The target was the Halobacterial output domain-containing protein from Halobacteriales.

Target sequence: MSMETYRMVITEDEAAEELLVDVYNIDDVIEATERVPYEEYALTSTTESSPDARETDATADVTILDVQVTRVEEAFEVRLLGDREELAVERIADADWGLTNTEA

Starting nanobody, numbered sequentially along the chain: QVQLVESGGGLVQPGGSLRLSCAASGFRRRGYRLLAMGWFRQAPGQGLEAVAAISSSGGTTYYADSVKGRFTISRDNSKNTLYLQMNSLRAEDTAVYYCAAERGLNVGNLEFVPYWGQGTLVTVSS

A model of the two together, with the target as the first chain:
Amino acid sequence: MSMETYRMVITEDEAAEELLVDVYNIDDVIEATERVPYEEYALTSTTESSPDARETDATADVTILDVQVTRVEEAFEVRLLGDREELAVERIADADWGLTNTEA
Amino acid sequence: QVQLVESGGGLVQPGGSLRLSCAASGFRRRGYRLLAMGWFRQAPGQGLEAVAAISSSGGTTYYADSVKGRFTISRDNSKNTLYLQMNSLRAEDTAVYYCAAERGLNVGNLEFVPYWGQGTLVTVSS
């Protein structure tokens, strides 16, 4: 096995009201993906435009890639895991992405 | 909303050439990027076949064995337009050709193909 660079890209699928996390290899093949529906967290988007994609790279010699998403106070933490170790983490703050609670 | 619109189909003699275009619109400029694009085709009574695909940057391409050396995929990201140059056309190339936008270059995996055009008919007369 050898060192490879992976690109984790986080976007909003506005029509589905969810975050979409895709992990690409250098050939643009998706090797891991995760969807985060806002409804599961009582969230909705309040903006007409999607935020810019959040991208980060990690270089590692790993066999298994995974995406772990954790809901924290007013944000999601999105982790790229390789062989169960954290390779990268991005914080997706509700305010930066126009997310609000749907509850009164 | 995302729209993909093909053009350039028609009737052509064997050995002839056609150039298909696919104009993409409705993508949100800041929150969503078109990563990869592809051409698929469906001949009468046949299943859907992946013909060619190109990465978001244009740096990586795929071609089905049946079209290698005859077809060239390209893209102009400044115009949000995908192209398929088809040379040395044969009767077996007759099909409806569909433009598709793909989340990644996972050729043949349709779960990563969220957007499709309406199709353009290419007929190669024998």

Every structure and outcome here was predicted by computation, and none was measured.

The first mutant, R103L+L105R, changed the binder's CDR3 loop and was predicted to impair binding severely. Arg103 had packed against the target's Leu20, formed a salt bridge with Asp22, and hydrogen-bonded to Thr33 and, through its backbone, to Tyr24. The binder's Leu105 had shared a backbone hydrogen bond with target Asp28. The mutant had no reliable pose. Leucine cannot replace arginine's polar side-chain contacts, which may have mattered, but either mutation could have been responsible. The starting design remained the current lead.

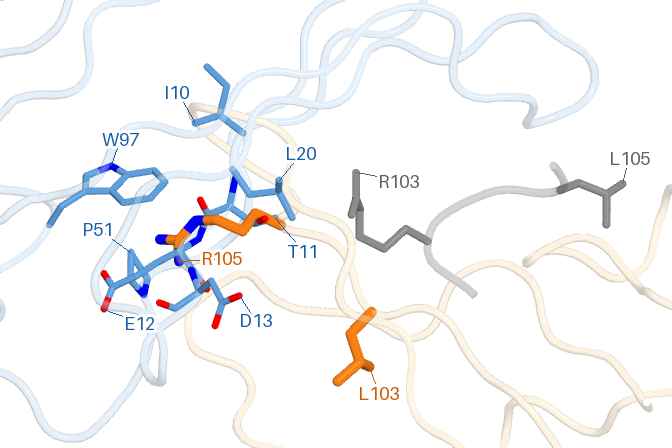
R103L+L105R overlaid on the lead's pose near target Asp13 and Leu20, with old side chains gray, new ones orange and target residues blue. In every panel, a dashed line is a polar contact in that particular model; some don't hold up in repeat predictions, and the text doesn't count them.

R33Y+N106L was also predicted to impair binding greatly. In CDR1, Arg33 had made no lasting contact, whereas Asn106 in CDR3 had rested against the target's Val29 and Ile30 and hydrogen-bonded to the Ile30 backbone. Leucine is similar in size, but its side chain cannot make that bond, a possible reason why this mutant could not be placed with confidence.

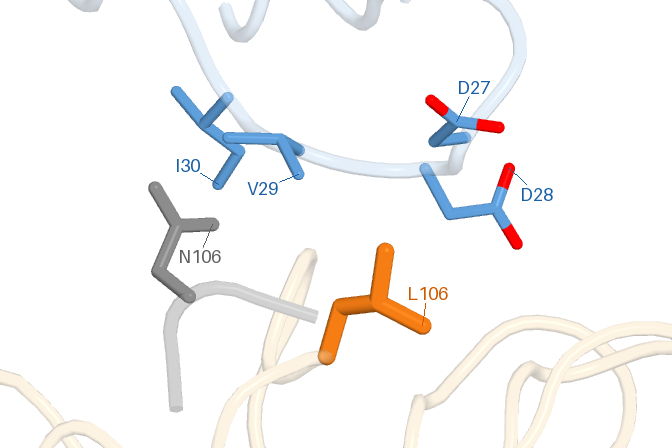
N106L overlaid on the lead's pose, beside target Val29 and Ile30.

For R30E+F112K, the prediction was much weaker binding. The binder's Arg30, in CDR1, had only grazed the target from Ser50 to Ala53, while Phe112 in CDR3 had packed against target Ile30. No dependable complex emerged. Putting a charged lysine beside a hydrophobic isoleucine was plausibly costly, though the charge reversal in CDR1 may have contributed.

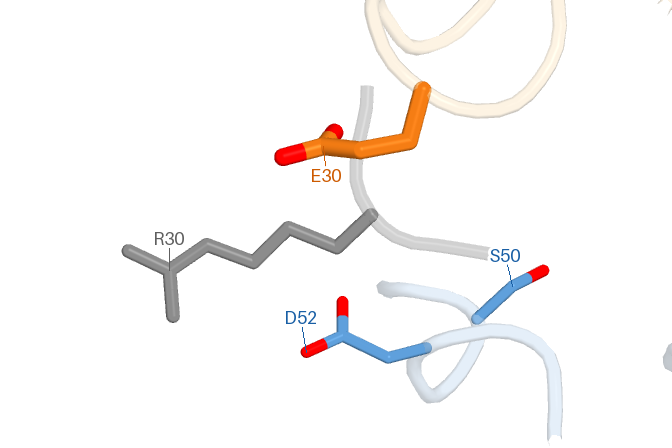
R30E overlaid on the lead's pose, with target Ser50 and Asp52.

Next came S56R+F112S, which was predicted to impair binding. Ser56, in CDR2, had lightly brushed the target's Asp28. An arginine might have paired with that acid, but the pose was too uncertain to show it. Serine at binder position 112 removed the ring that had met target Ile30, perhaps leaving that side chain uncovered.

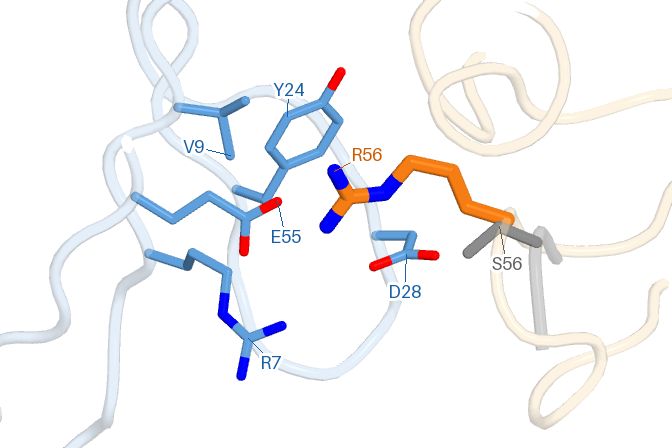
S56R, shown with target Arg7, Tyr24 and Asp28.

N106S+F112Y brought a large predicted loss of binding. Both original residues had leaned on the target's Ile30, and the mutant's position was unresolved. Shortening one side chain and adding a hydroxyl to the other are modest changes, but together they may have disturbed two supports of the same target loop.

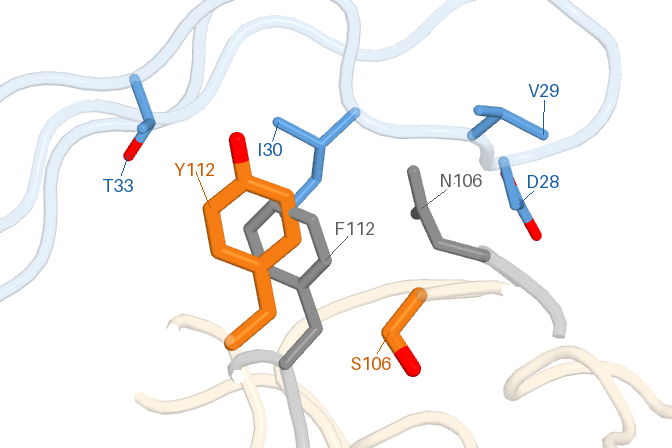
N106S+F112Y beside target Val29, Ile30 and Thr33.

R28L+N106R was predicted to impair binding sharply. In CDR1, Arg28 had formed a salt bridge with target Glu14 and a hydrogen bond with Ser50, neither possible for a leucine side chain. A long arginine at binder position 106 may also have crowded the target's Val29 and Ile30. Without a trustworthy pose, both explanations stayed tentative.

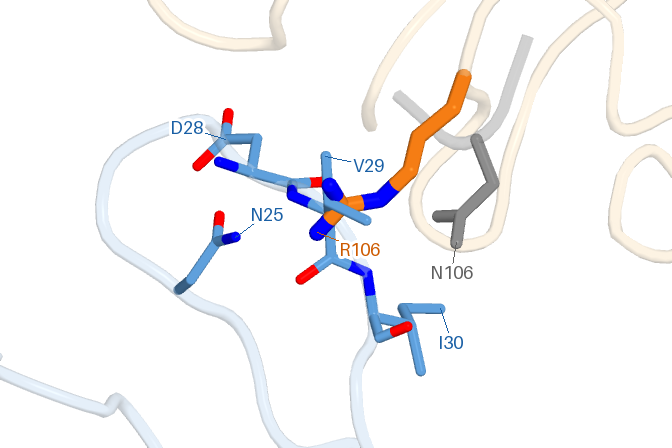
N106R overlaid on the lead's pose, near target Asp28, Val29 and Ile30.

With E102M+N106S, predicted binding was essentially unchanged. CDR3 position 102 made no steady contact as either glutamate or methionine. Ser106 only skimmed target Ile30, giving up asparagine's packing and hydrogen bond, and the binder's Arg103 lost its backbone bond to target Tyr24. The contacts did not explain why these losses cost so little. The starting design was kept.

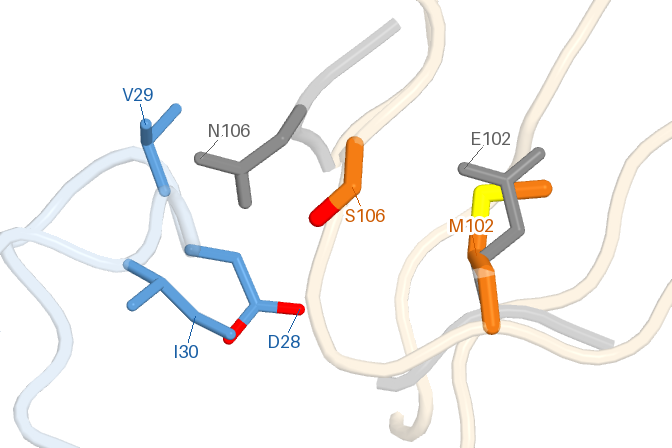
E102M+N106S, with target Asp28, Val29 and Ile30.

The mutant R30D+F112Y was predicted to impair binding. It placed an acid where the binder's Arg30 had skirted target Asp52, and added a hydroxyl to the ring that had met target Ile30. Charge repulsion or a poorer hydrophobic fit could have been the cause, but no convincing pose was available to distinguish them.

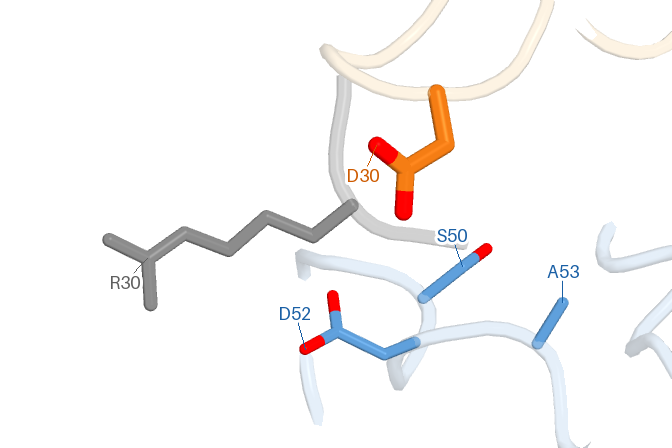
R30D overlaid on the lead's pose, near target Ser50, Asp52 and Ala53.

R30S+L35E, both in CDR1, was predicted to improve binding greatly. Leu35 had lacked a steady partner, but Glu35 formed a salt bridge with the target's Arg7 and packed against Tyr24, despite lying near the like-charged Asp28. Ser30 made no lasting contact. The binder shifted, bringing its Tyr32 onto target Leu20, while its Arg28 lost the bridge to target Glu14 and its Ser55 left target Asp28. The new charge pair was an attractive explanation, though neither mutation was tried alone. This mutant became the current lead.

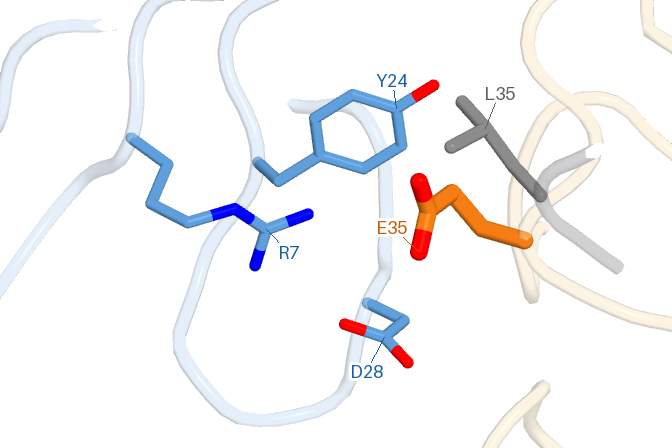
L35E among target Arg7, Tyr24 and Asp28.

On that background, E35Y+E102M left predicted binding about the same. Neither new residue held a steady contact, and the salt bridges from binder Glu35 to target Arg7 and from binder Arg33 to target Glu55 disappeared. In the shifted pose, however, Arg33 escaped the like charge of Arg7, binder Arg29 engaged target Pro51, and binder Ser55 returned to target Asp28. These gains may have offset the losses. The current lead kept Glu35 and Glu102.

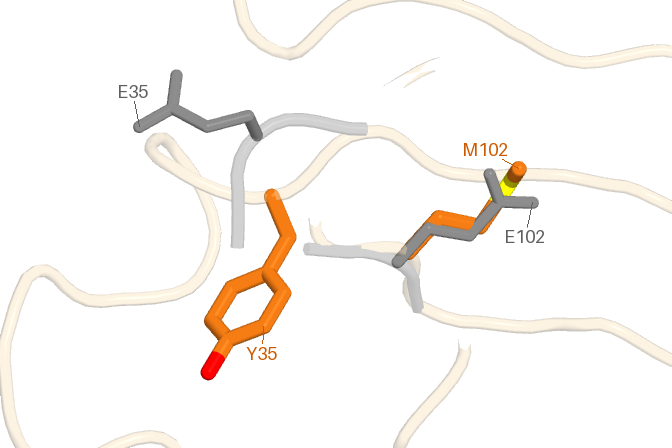
E35Y+E102M, with the previous binder superimposed on the mutant's pose.

T60S+N106S was predicted to impair binding heavily. Thr60, in CDR2, had made only glancing contact with target Asp27, while Asn106 had still held the target's Val29 and Ile30. The mutant found no clear placement. Losing asparagine seemed the likelier cause, although its earlier tolerance alongside E102M suggested that the cost depended on context.

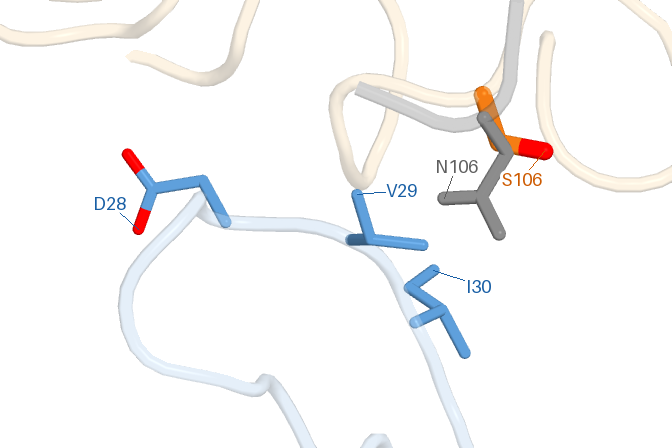
N106S beside target Asp28, Val29 and Ile30.

Predicted binding fell steeply with G31E+L105Y. Both original residues had used their backbones, Gly31 in CDR1 hydrogen-bonding to target Thr11 and Leu105 to target Asp28. Such bonds depend on loop shape, which larger side chains may have distorted, though the mutant's pose was too doubtful to tell.

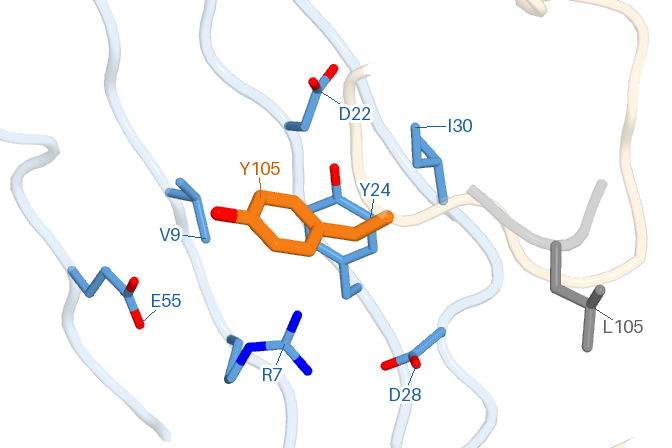
L105Y overlaid on the lead's pose, with target Tyr24, Asp28 and Ile30.

S56A+V107I was predicted to impair binding. Ala56 lost a faint contact with target Asp28, and CDR3 position 107 had no steady partner before or after. Yet the binder moved, separating its Tyr32, Arg33 and Glu35 from the target's Leu20, Glu55 and Tyr24, respectively. Peripheral mutations had apparently loosened CDR1 indirectly.

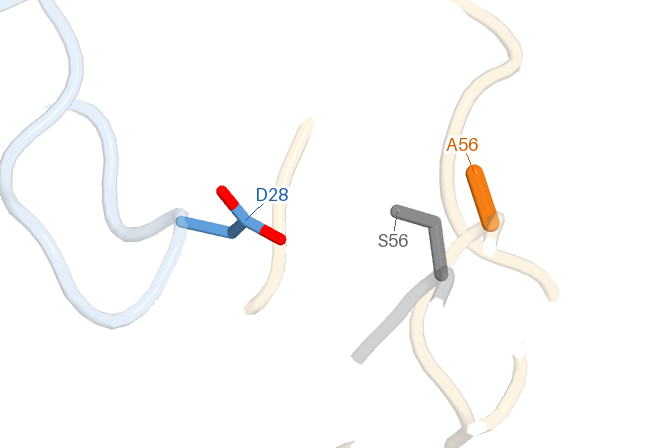
S56A, shown with target Asp28.

In R29G+N106S, binding was predicted to be strongly impaired. Glycine removed the CDR1 side chain that had formed a salt bridge with target Glu14, and may have made the loop more flexible. Serine again replaced the asparagine that had bonded to the backbone of target Ile30. No reliable arrangement emerged, perhaps because separate attachments were weakened together.

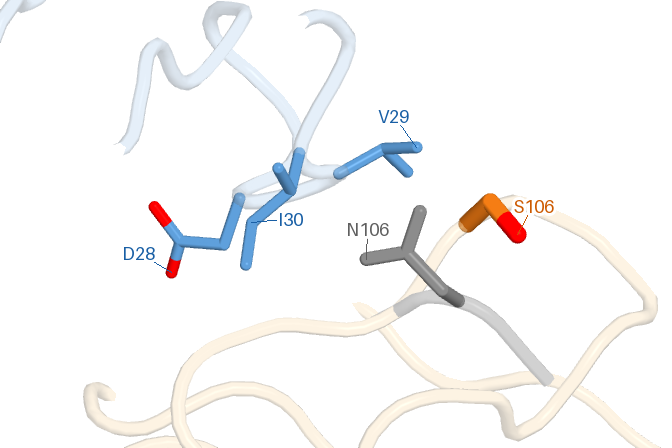
N106S overlaid on the lead's pose, near target Val29 and Ile30.

E35K+G104Y was predicted to impair binding drastically. Lysine put a positive charge where Glu35 had paired with the target's Arg7. Tyrosine added a large ring where Gly104, in CDR3, had just reached the target's Tyr24, Asp28 and Ile30. Repulsion and crowding were both plausible, but the complex could not be modelled confidently.

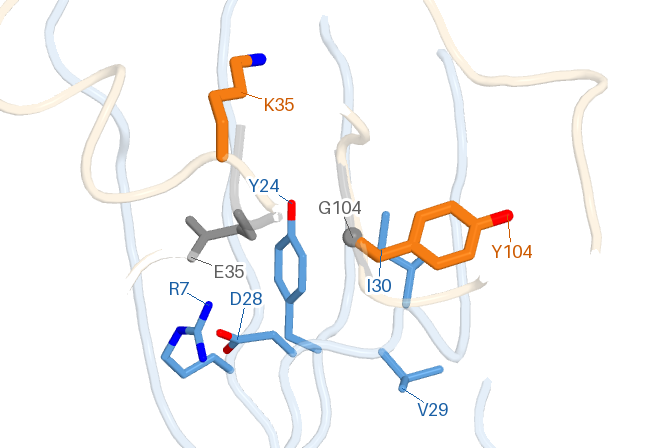
E35K+G104Y overlaid on the lead's pose, with target Arg7, Tyr24 and Asp28.

A large predicted drop in binding followed Y32F+N106S. Phenylalanine retained the ring with which Tyr32 had packed against target Leg20, so suspicion fell on the loss of Asn106 from the target's Val29 and Ile30. With the pose undetermined, however, a role for the missing hydroxyl could not be excluded.

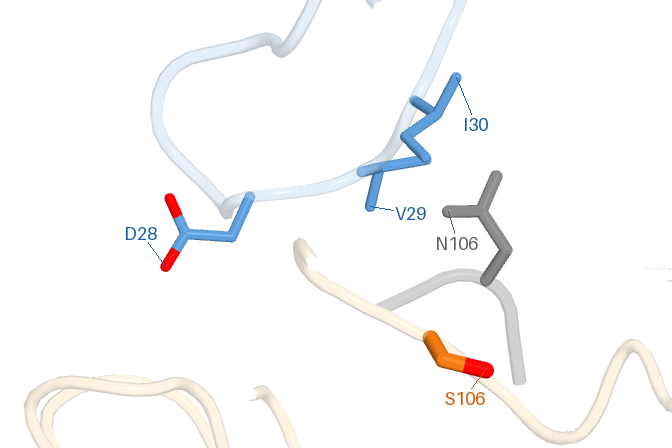
N106S superimposed on the lead's pose, alongside target Asp28, Val29 and Ile30.

Y32L+R33K was predicted to improve binding. Leu32 packed against the target's Asp13, where tyrosine had used Leu20. Lys33 preserved arginine's packing on target Val9 and its salt bridge with Glu55, but no longer sat close to the target's positive Arg7. Keeping the attraction while easing a repulsion may explain the gain, although leucine could have shared the credit. This mutant became the current lead.

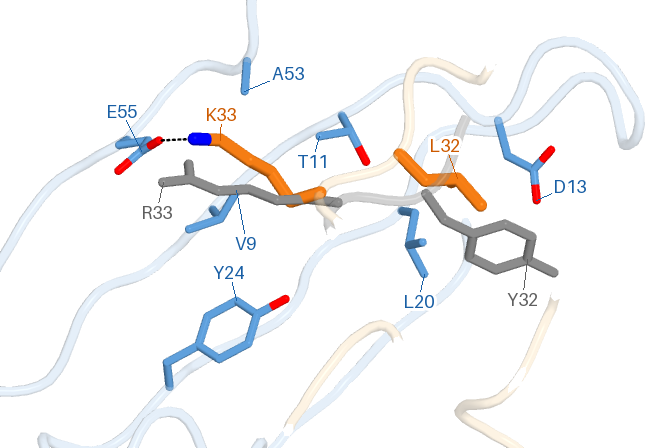
Y32L+R33K with target Val9, Asp13, Leu20 and Glu55.

G31N+L105M was predicted to impair binding severely. Gly31 had been in slight contact with the target's Thr11 and Glu12, and Leu105 had kept its backbone bond to target Asp28. The mutant had no credible pose. As with the earlier mutations at this pair of positions, altered loop shape was a possible cause, but the contacts alone did not explain so large an effect.

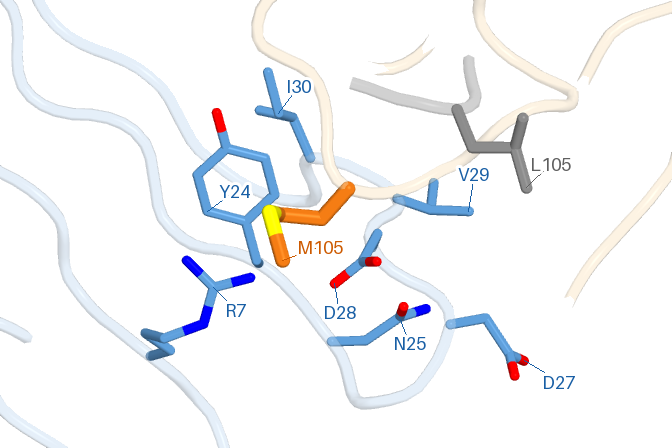
L105M overlaid on the lead's pose, near target Tyr24, Asp28 and Ile30.

The best design overall therefore carried R30S+Y32L+R33K+L35E. It was predicted to bind far better than the starting nanobody, with an interface modelled at moderate confidence.

Final sequence: QVQLVESGGGLVQPGGSLRLSCAASGFRRSGLKLEAMGWFRQAPGQGLEAVAAISSSGGTTYYADSVKGRFTISRDNSKNTLYLQMNSLRAEDTAVYYCAAERGLNVGNLEFVPYWGQGTLVTVSS

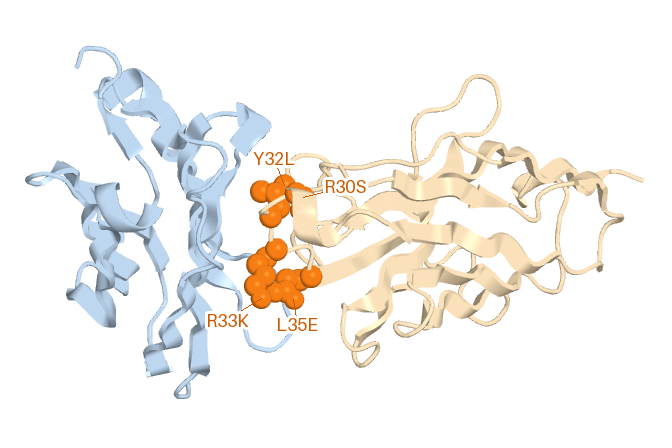
The whole final complex, with the target pale blue, the binder pale orange and the side chains of R30S+Y32L+R33K+L35E as orange spheres.

Taken together, the predictions favored a binder that kept its CDR3 contacts. Arg103 supplied length and positive charge for the target's Leu20, Asp22, Tyr24 and Thr33, despite nearby target Arg35. Leu105 bonded backbone to backbone with target Asp28, the compact amide of Asn106 suited the loop at target Val29 and Ile30, and the nonpolar ring of Phe112 covered target Ile30 and Thr33.

In CDR1, they favored side chains matched to the target's strands: leucine at 32 against Asp13, lysine at 33 for Val9 and Glu55, and glutamate at 35 for Arg7 and Tyr24, although a mutant with tyrosine at 35 did about as well as its lead in a shifted pose. They argued against a positive charge at binder position 35, larger residues at Gly31 or Gly104, more polar residues at Phe112, and replacing Arg103, Leu105 or, in most settings, Asn106. Because mutations always came in pairs, each single-position preference remained an inference.